# Fitting a minibinder to a DUF2917 protein

How does a small helical protein grip a surface where greasy side chains sit among charged and polar ones? Covering nonpolar groups is generally favorable, but any polar group that loses its water along the way needs a new partner. That is the problem posed by a patch of strands and loops on our target, a DUF2917 domain-containing protein from Deltaproteobacteria bacterium ADurb.Bin510.

The target sequence, which may be one domain of the protein: MPEIELKRNQVLRLKPGRYQVHSGCLWLTVRGQDLILEAGASCRLKGPVLAQALSATRLSLRPAPGGLRRLSLRVG

The starting minibinder, 76 residues long: MNFDEILEELLKRIPENKQEKGESLFKEVEKFYLAEGGKISVSELFKRFKSTMSKEEMQIFKAMIQAYLEVKEKNQ

Predicted complex (target, then binder):
Amino acid sequence: MPEIELKRNQVLRLKPGRYQVHSGCLWLTVRGQDLILEAGASCRLKGPVLAQALSATRLSLRPAPGGLRRLSLRVG
Amino acid sequence: MNFDEILEELLKRIPENKQEKGESLFKEVEKFYLAEGGKISVSELFKRFKSTMSKEEMQIFKAMIQAYLEVKEKNQ
Repeated sequence: MPEIELKRNQVLRLKPGRYQVHSGCLWLTVRGQDLILEAGASCRLKGPVLAQALSATRLSLRPAPGGLRRLSLRVG
Repeated sequence: MNFDEILEELLKRIPENKQEKGESLFKEVEKFYLAEGGKISVSELFKRFKSTMSKEEMQIFKAMIQAYLEVKEKNQ
């Protein structure tokens, strides 16, 4: 799975998708609403979102629903 | 947790004309954090305060979390 690494205070515009935060502290701003995500948190973004790492942060874009299951079935 | 060190760092991150409000908000957050037994996460702390904070206080709160993370990293 692709992993995104952000340095402390780095800002990145996240495209829509499902994200999981693996470590760090991430501040999200969505249409004037703010969220903080920490390690173990996940979210689904329906549109582009401005994100700022408040500490060094690792997050990943989760695969589409059924991706891991699809892989398993094809092997078998 | 070294609240005095975190407050000092917060005050460095905000303009002088906002420092009185910053210290006031910090003391409210500290009081709540201690009342919760010192085990509440940053994201839960934010959820508690976000509905009662002005836009200005939201920016101060963000600076407060950045100060906390800076002090925490320095004192690992």

Every structure and outcome here is computed, and none has been checked by experiment. A script chooses the mutations, and each design is built on, and compared with, the best design so far. All mutations are in the binder.

## 1. F46H and K50Y

Q: What do F46H and K50Y do in helix 3?

A: They are predicted to diminish binding and are dropped. Binder F46 lies against target W27, D34, L35 and I36, whereas the more polar histidine reaches only W27 and I36. Tyrosine loses K50's faint contact with target D34 and L35, so either mutation could be responsible.

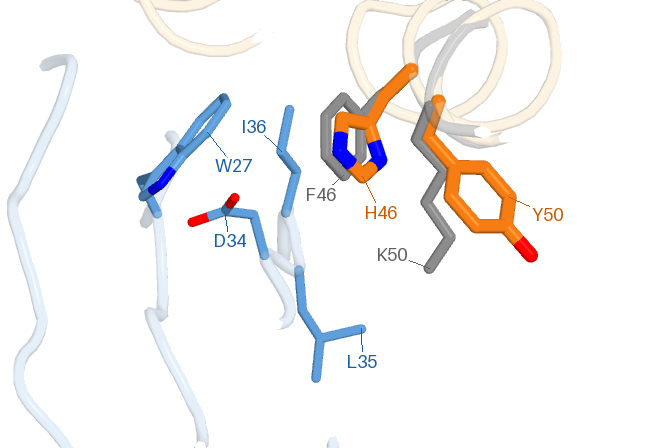
F46H and K50Y beside target W27, D34, L35 and I36, with old side chains gray, new ones orange and target residues blue. These views use one predicted model apiece and draw its polar contacts as dashes; a bond that most other predictions lack is treated as absent in the text.

## 2. K62M

Q: How does K62M, in helix 4, fare?

A: Predicted binding diminishes, so lysine stays. Methionine still meets target W27 and L54 and adds I36, but loses the hydrogen bond to Q52. Binder F46, M58 and F61 also lose contact with target W27, suggesting that lysine helps position its neighbors.

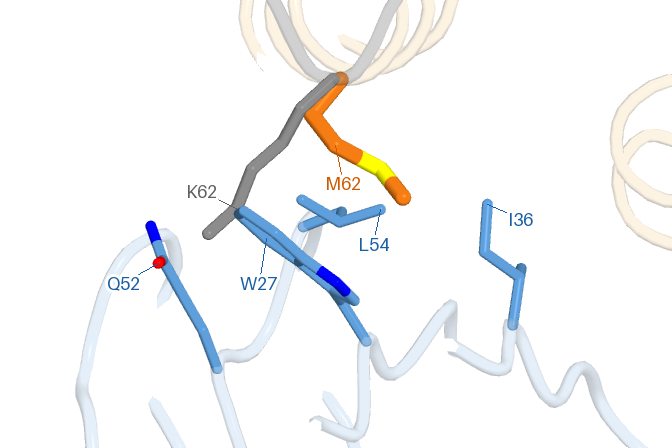
K62M with target W27, I36, Q52 and L54.

## 3. E70D and E73Y

Q: What follows from E70D and E73Y, late in helix 4?

A: The pair is expected to diminish binding and is set aside. Both glutamates form salt bridges with target R8. Aspartate preserves one, while tyrosine finds no lasting partner, making E73Y the likelier cause.

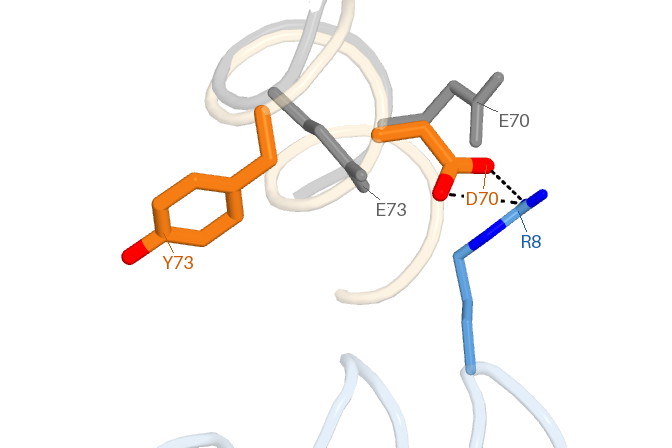
E70D and E73Y near target R8.

## 4. F61Y and L69R

Q: How does helix 4 respond to F61Y and L69R?

A: Modelled binding diminishes sharply, and neither is kept. Beforehand, binder F61 touches target W27, and binder L69 rests on target C25, L54 and S55. Both replacements add polarity, but the mutant cannot be placed reliably, so its contacts offer no explanation.

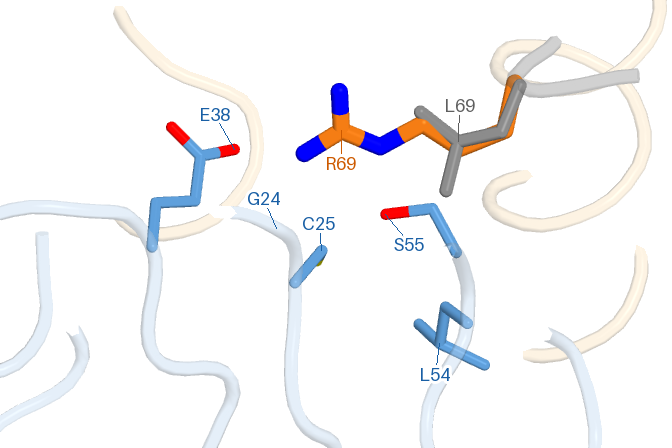
L69R with target G24, C25, E38, L54 and S55.

## 5. K50D and E73A

Q: What happens with K50D and E73A?

A: They are predicted to diminish binding greatly and are discarded. Alanine only grazes target R8, giving up the salt bridge. In helix 3, aspartate loses lysine's light touch on target D34 and L35, and its negative charge may be unwelcome near D34.

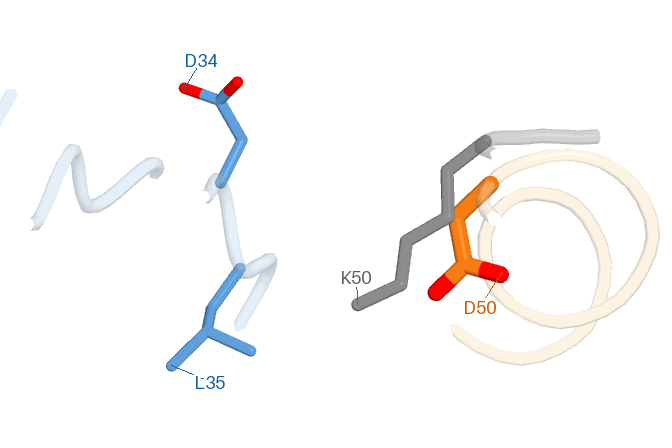
K50D beside target D34 and L35.

## 6. S41P and K62S

Q: What about S41P, in the loop before helix 3, together with K62S?

A: Computed binding diminishes steeply, and both are dropped. Binder S41 only brushes target E38, while binder K62 engages target W27, Q52 and L54. Serine is probably too short to stand in for lysine, though no dependable structure of the complex emerges to separate the two effects.

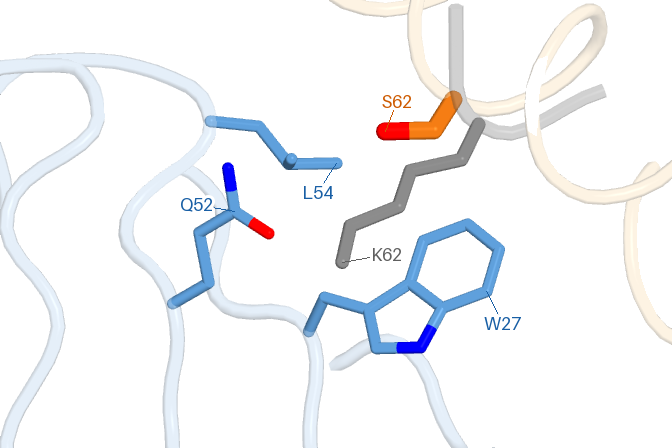
K62S with target W27, Q52 and L54.

## 7. E70Q

Q: What does removing a charge with E70Q do?

A: Predicted binding is essentially unchanged, and the starting sequence remains the best design so far. The salt bridge to target R8 gives way to a glancing contact. This bridge appears dispensable, perhaps because binder E73 also pairs with that arginine.

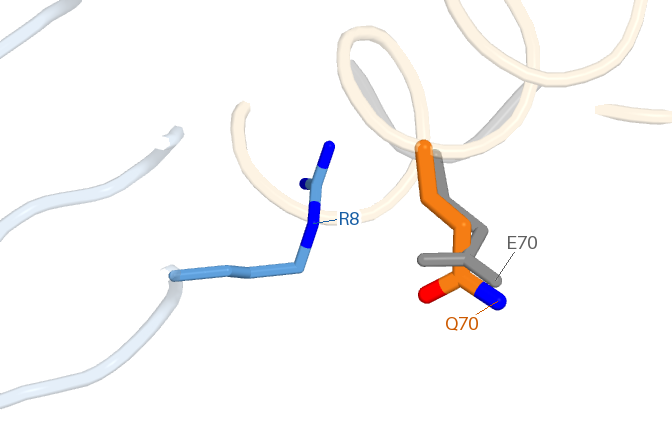
E70Q near target R8.

## 8. S41D

Q: How does S41D play out in the loop?

A: It is expected to diminish binding, so serine stays. Where serine skims target E38, aspartate brings a like charge close, and binder V42 loses its backbone hydrogen bond to that glutamate. Repulsion is a plausible cause.

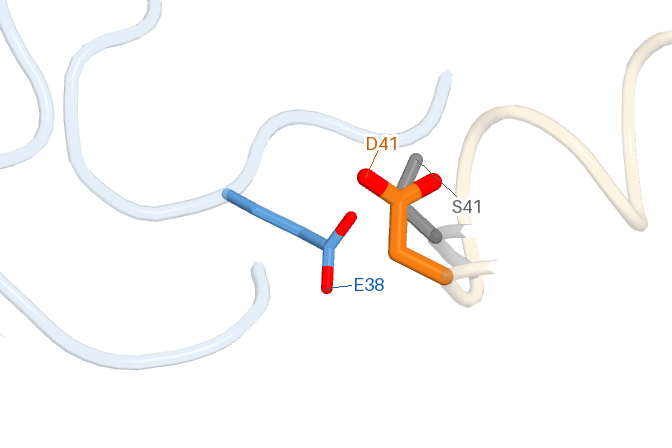
S41D beside target E38.

## 9. I65M and E73W

Q: What comes of I65M and E73W in helix 4?

A: Together they diminish modelled binding and are left behind. Methionine loosens isoleucine's contact with target L54, while tryptophan leans on target R8 without replacing the salt bridge. Contacts around the start of helix 3 also shuffle, so the cost cannot be assigned to one change.

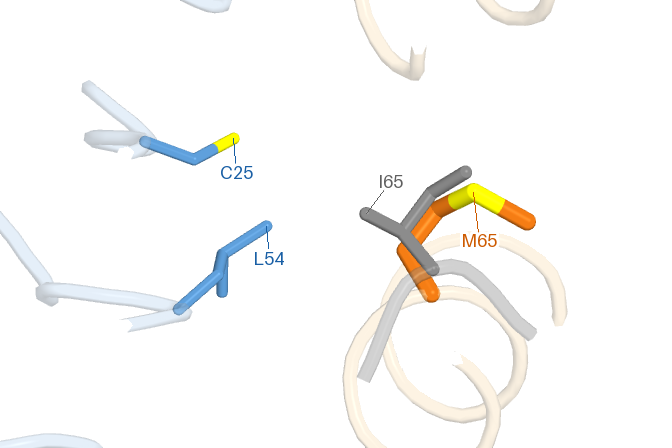
I65M with target C25 and L54.

## 10. S41G and F46I

Q: Where do S41G and F46I lead?

A: Predicted binding is greatly diminished, and neither is retained. The pair alters both the loop beside target E38 and the helix 3 side chain covering target W27, D34, L35 and I36. Isoleucine's branching near the backbone may fit poorly, but the binder's placement is too uncertain to tell.

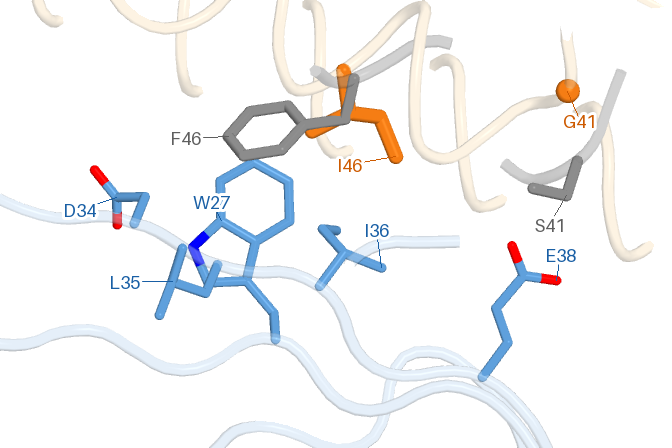
F46I and S41G with target W27, D34, L35, I36 and E38.

## 11. V42P and Q66S

Q: What is the effect of V42P and Q66S?

A: They are predicted to boost binding, and this becomes the best design so far. Proline keeps valine's contact with target I36 and rests against E38 in place of a backbone hydrogen bond. Its rigid ring may suit the start of helix 3.

In helix 4, serine gives up glutamine's hydrogen bond to target N9 and most of its contact with L54. Meanwhile, binder K62 settles against target Q52, and binder E70 against target R8. Neither mutation can be credited alone.

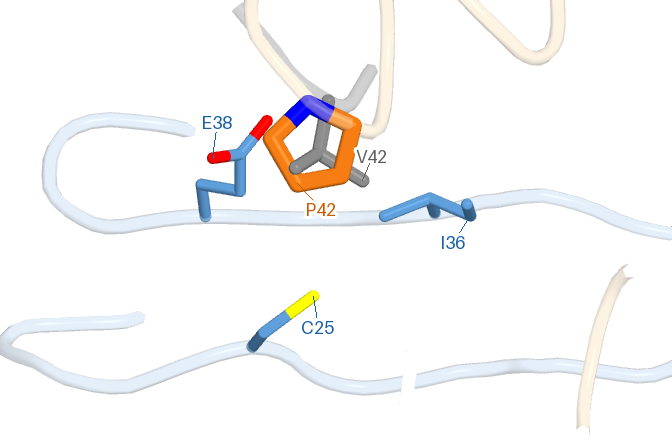
V42P with target C25, I36 and E38.

## 12. K62R and L69E

Q: How do K62R and L69E fare on this background?

A: Computed binding diminishes markedly, so both are dropped. Arginine keeps the positive charge and the contacts with target W27 and L54, yet loses Q52. Glutamate stays against target C25 and S55 but lets go of L54. Both losses may contribute.

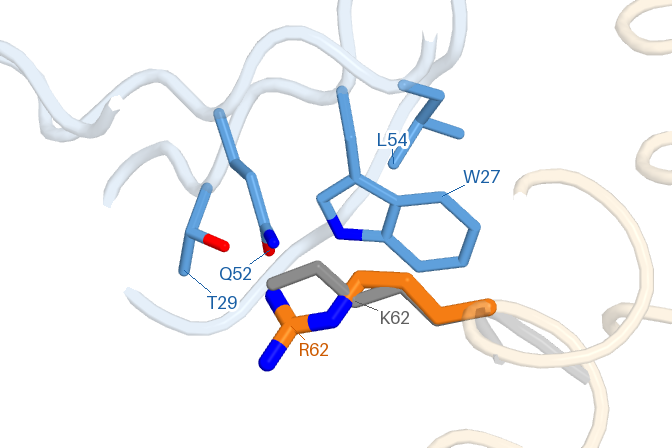
K62R with target W27, T29, Q52 and L54.

## 13. F61I

Q: What does F61I do in helix 4?

A: It is predicted to diminish binding, and phenylalanine stays. The aromatic ring reaches target W27, whereas isoleucine makes no consistent contact, probably because it is shorter. Binder S43 also slips off target I36.

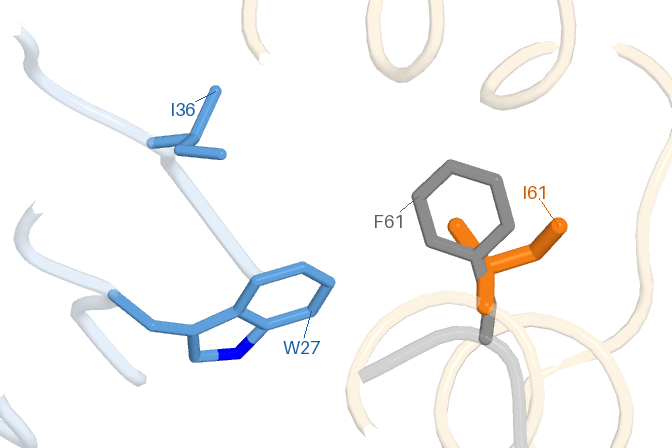
F61I beside target W27 and I36.

## 14. K62W

Q: What happens with K62W?

A: Expected binding diminishes sharply, and the mutation is discarded. Lysine lies along target W27, Q52 and L54 and hydrogen bonds to Q52. A bulky indole may not fit there, although without a trustworthy model of the complex this remains a guess.

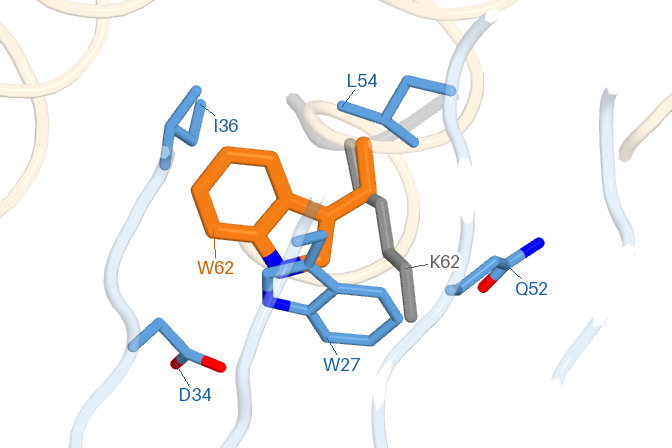
K62W with target W27, D34, I36, Q52 and L54.

## 15. F46T

Q: How does helix 3 take F46T?

A: The mutation is predicted to diminish binding greatly and is not kept. Threonine holds on to target I36 but loses phenylalanine's contacts with W27 and D34. It seems too small and polar to cover this patch.

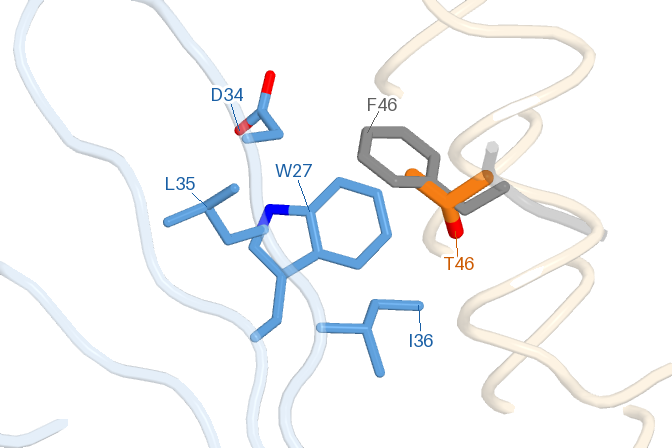
F46T with target W27, D34, L35 and I36.

## 16. F46L

Q: How does helix 3 take F46L?

A: Predicted binding gets a boost, and L46 joins P42 and S66 in the best design so far. Leucine keeps the contacts with target W27, D34 and I36 and adds L35. Binder S43 gains a hydrogen bond to the backbone of target I36, and binder M58 reaches target D34. The position apparently needs nonpolar bulk of a suitable shape more than an aromatic ring.

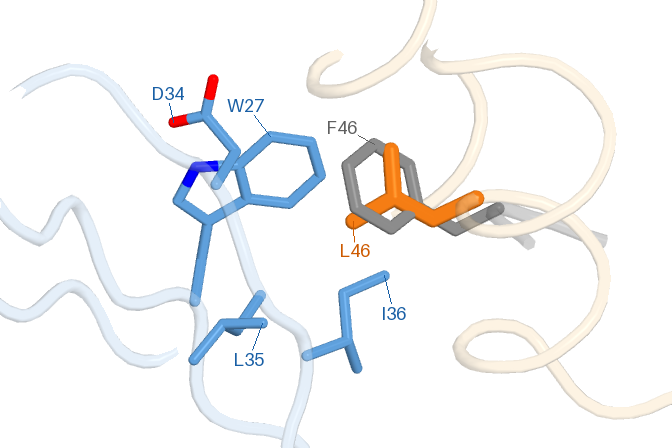
F46L with target W27, D34, L35 and I36.

## 17. E28K and L69E

Q: What do E28K, in helix 2, and L69E do together?

A: They strongly diminish modelled binding and are dropped. Binder position 28 has no stable target contact before or after. At position 69, glutamate retains target C25 but loses L54 and S55, so replacing leucine with a charge is the likelier cause.

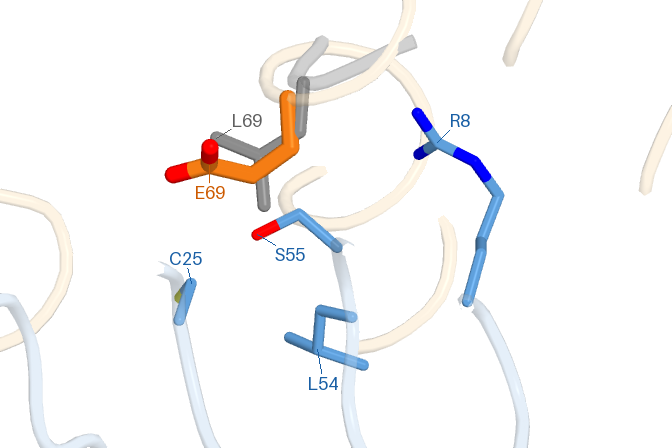
L69E with target R8, C25, L54 and S55.

## 18. S41G and M58K

Q: What results from S41G and M58K?

A: Binding is predicted to diminish, and neither carries forward. Glycine, like serine, hardly meets target E38. In helix 4, lysine forms a salt bridge with target D34 but abandons methionine's contact with W27. The new charge pair may not repay that loss, though a more flexible loop could also matter.

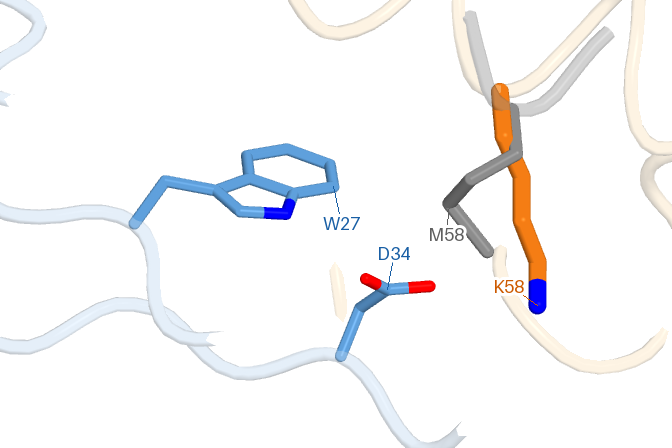
M58K beside target W27 and D34.

## 19. E73L

Q: What does E73L do by itself?

A: It diminishes computed binding, so glutamate stays. Leucine loses the salt bridge to target R8, and binder R13 comes near that like charge. Binder E70 forms a bridge instead, apparently without making up the difference.

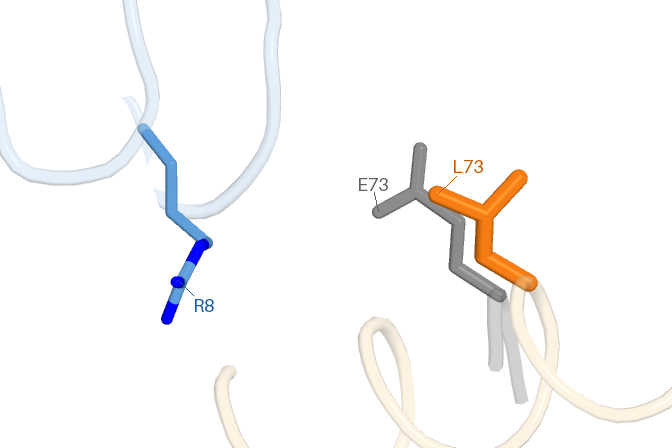
E73L near target R8.

## What this target wants

The best design overall is design 16, carrying V42P, F46L and Q66S. Together, these are predicted to boost binding greatly over the start.

Its sequence: MNFDEILEELLKRIPENKQEKGESLFKEVEKFYLAEGGKISPSELLKRFKSTMSKEEMQIFKAMISAYLEVKEKNQ

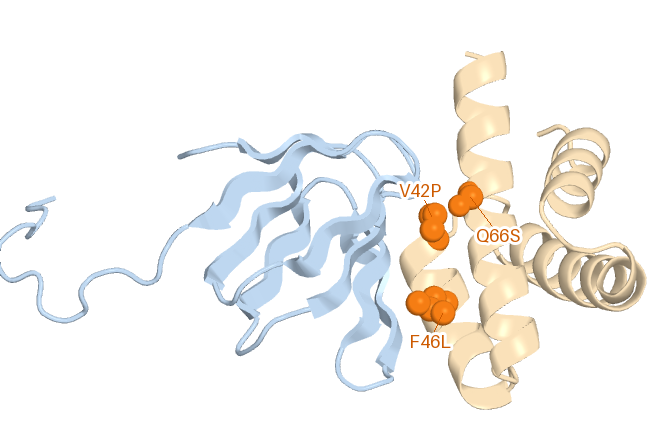
The whole final complex, with the target pale blue, the binder pale orange and the side chains changed by V42P, F46L and Q66S as orange spheres.

The predictions favor nonpolar cover over target W27, I36 and L54. In binder helix 3, that means leucine at 46, ahead of phenylalanine and well ahead of threonine. In helix 4, binder M58 and an aromatic F61 meet target W27, while binder I65 and L69 cover target L54. Proline at binder position 42 and serine at 66 are favored as a pair.

Around that cover, the predictions favor specific polar partners. Binder K62 hydrogen bonds to target Q52, and every design that replaces it fares worse. The same holds for binder E73, which pairs with target R8, whereas binder position 70 tolerates a neutral glutamine. Binder S43 and K50 add hydrogen bonds to the target backbone at I36 and D34, respectively.

The modelled results argue against an acid at binder position 41, a small polar residue at 46, isoleucine at 61 and a bulky ring at 62. Charges at binder positions 58 and 69 also look best avoided, though that evidence comes only from paired mutations.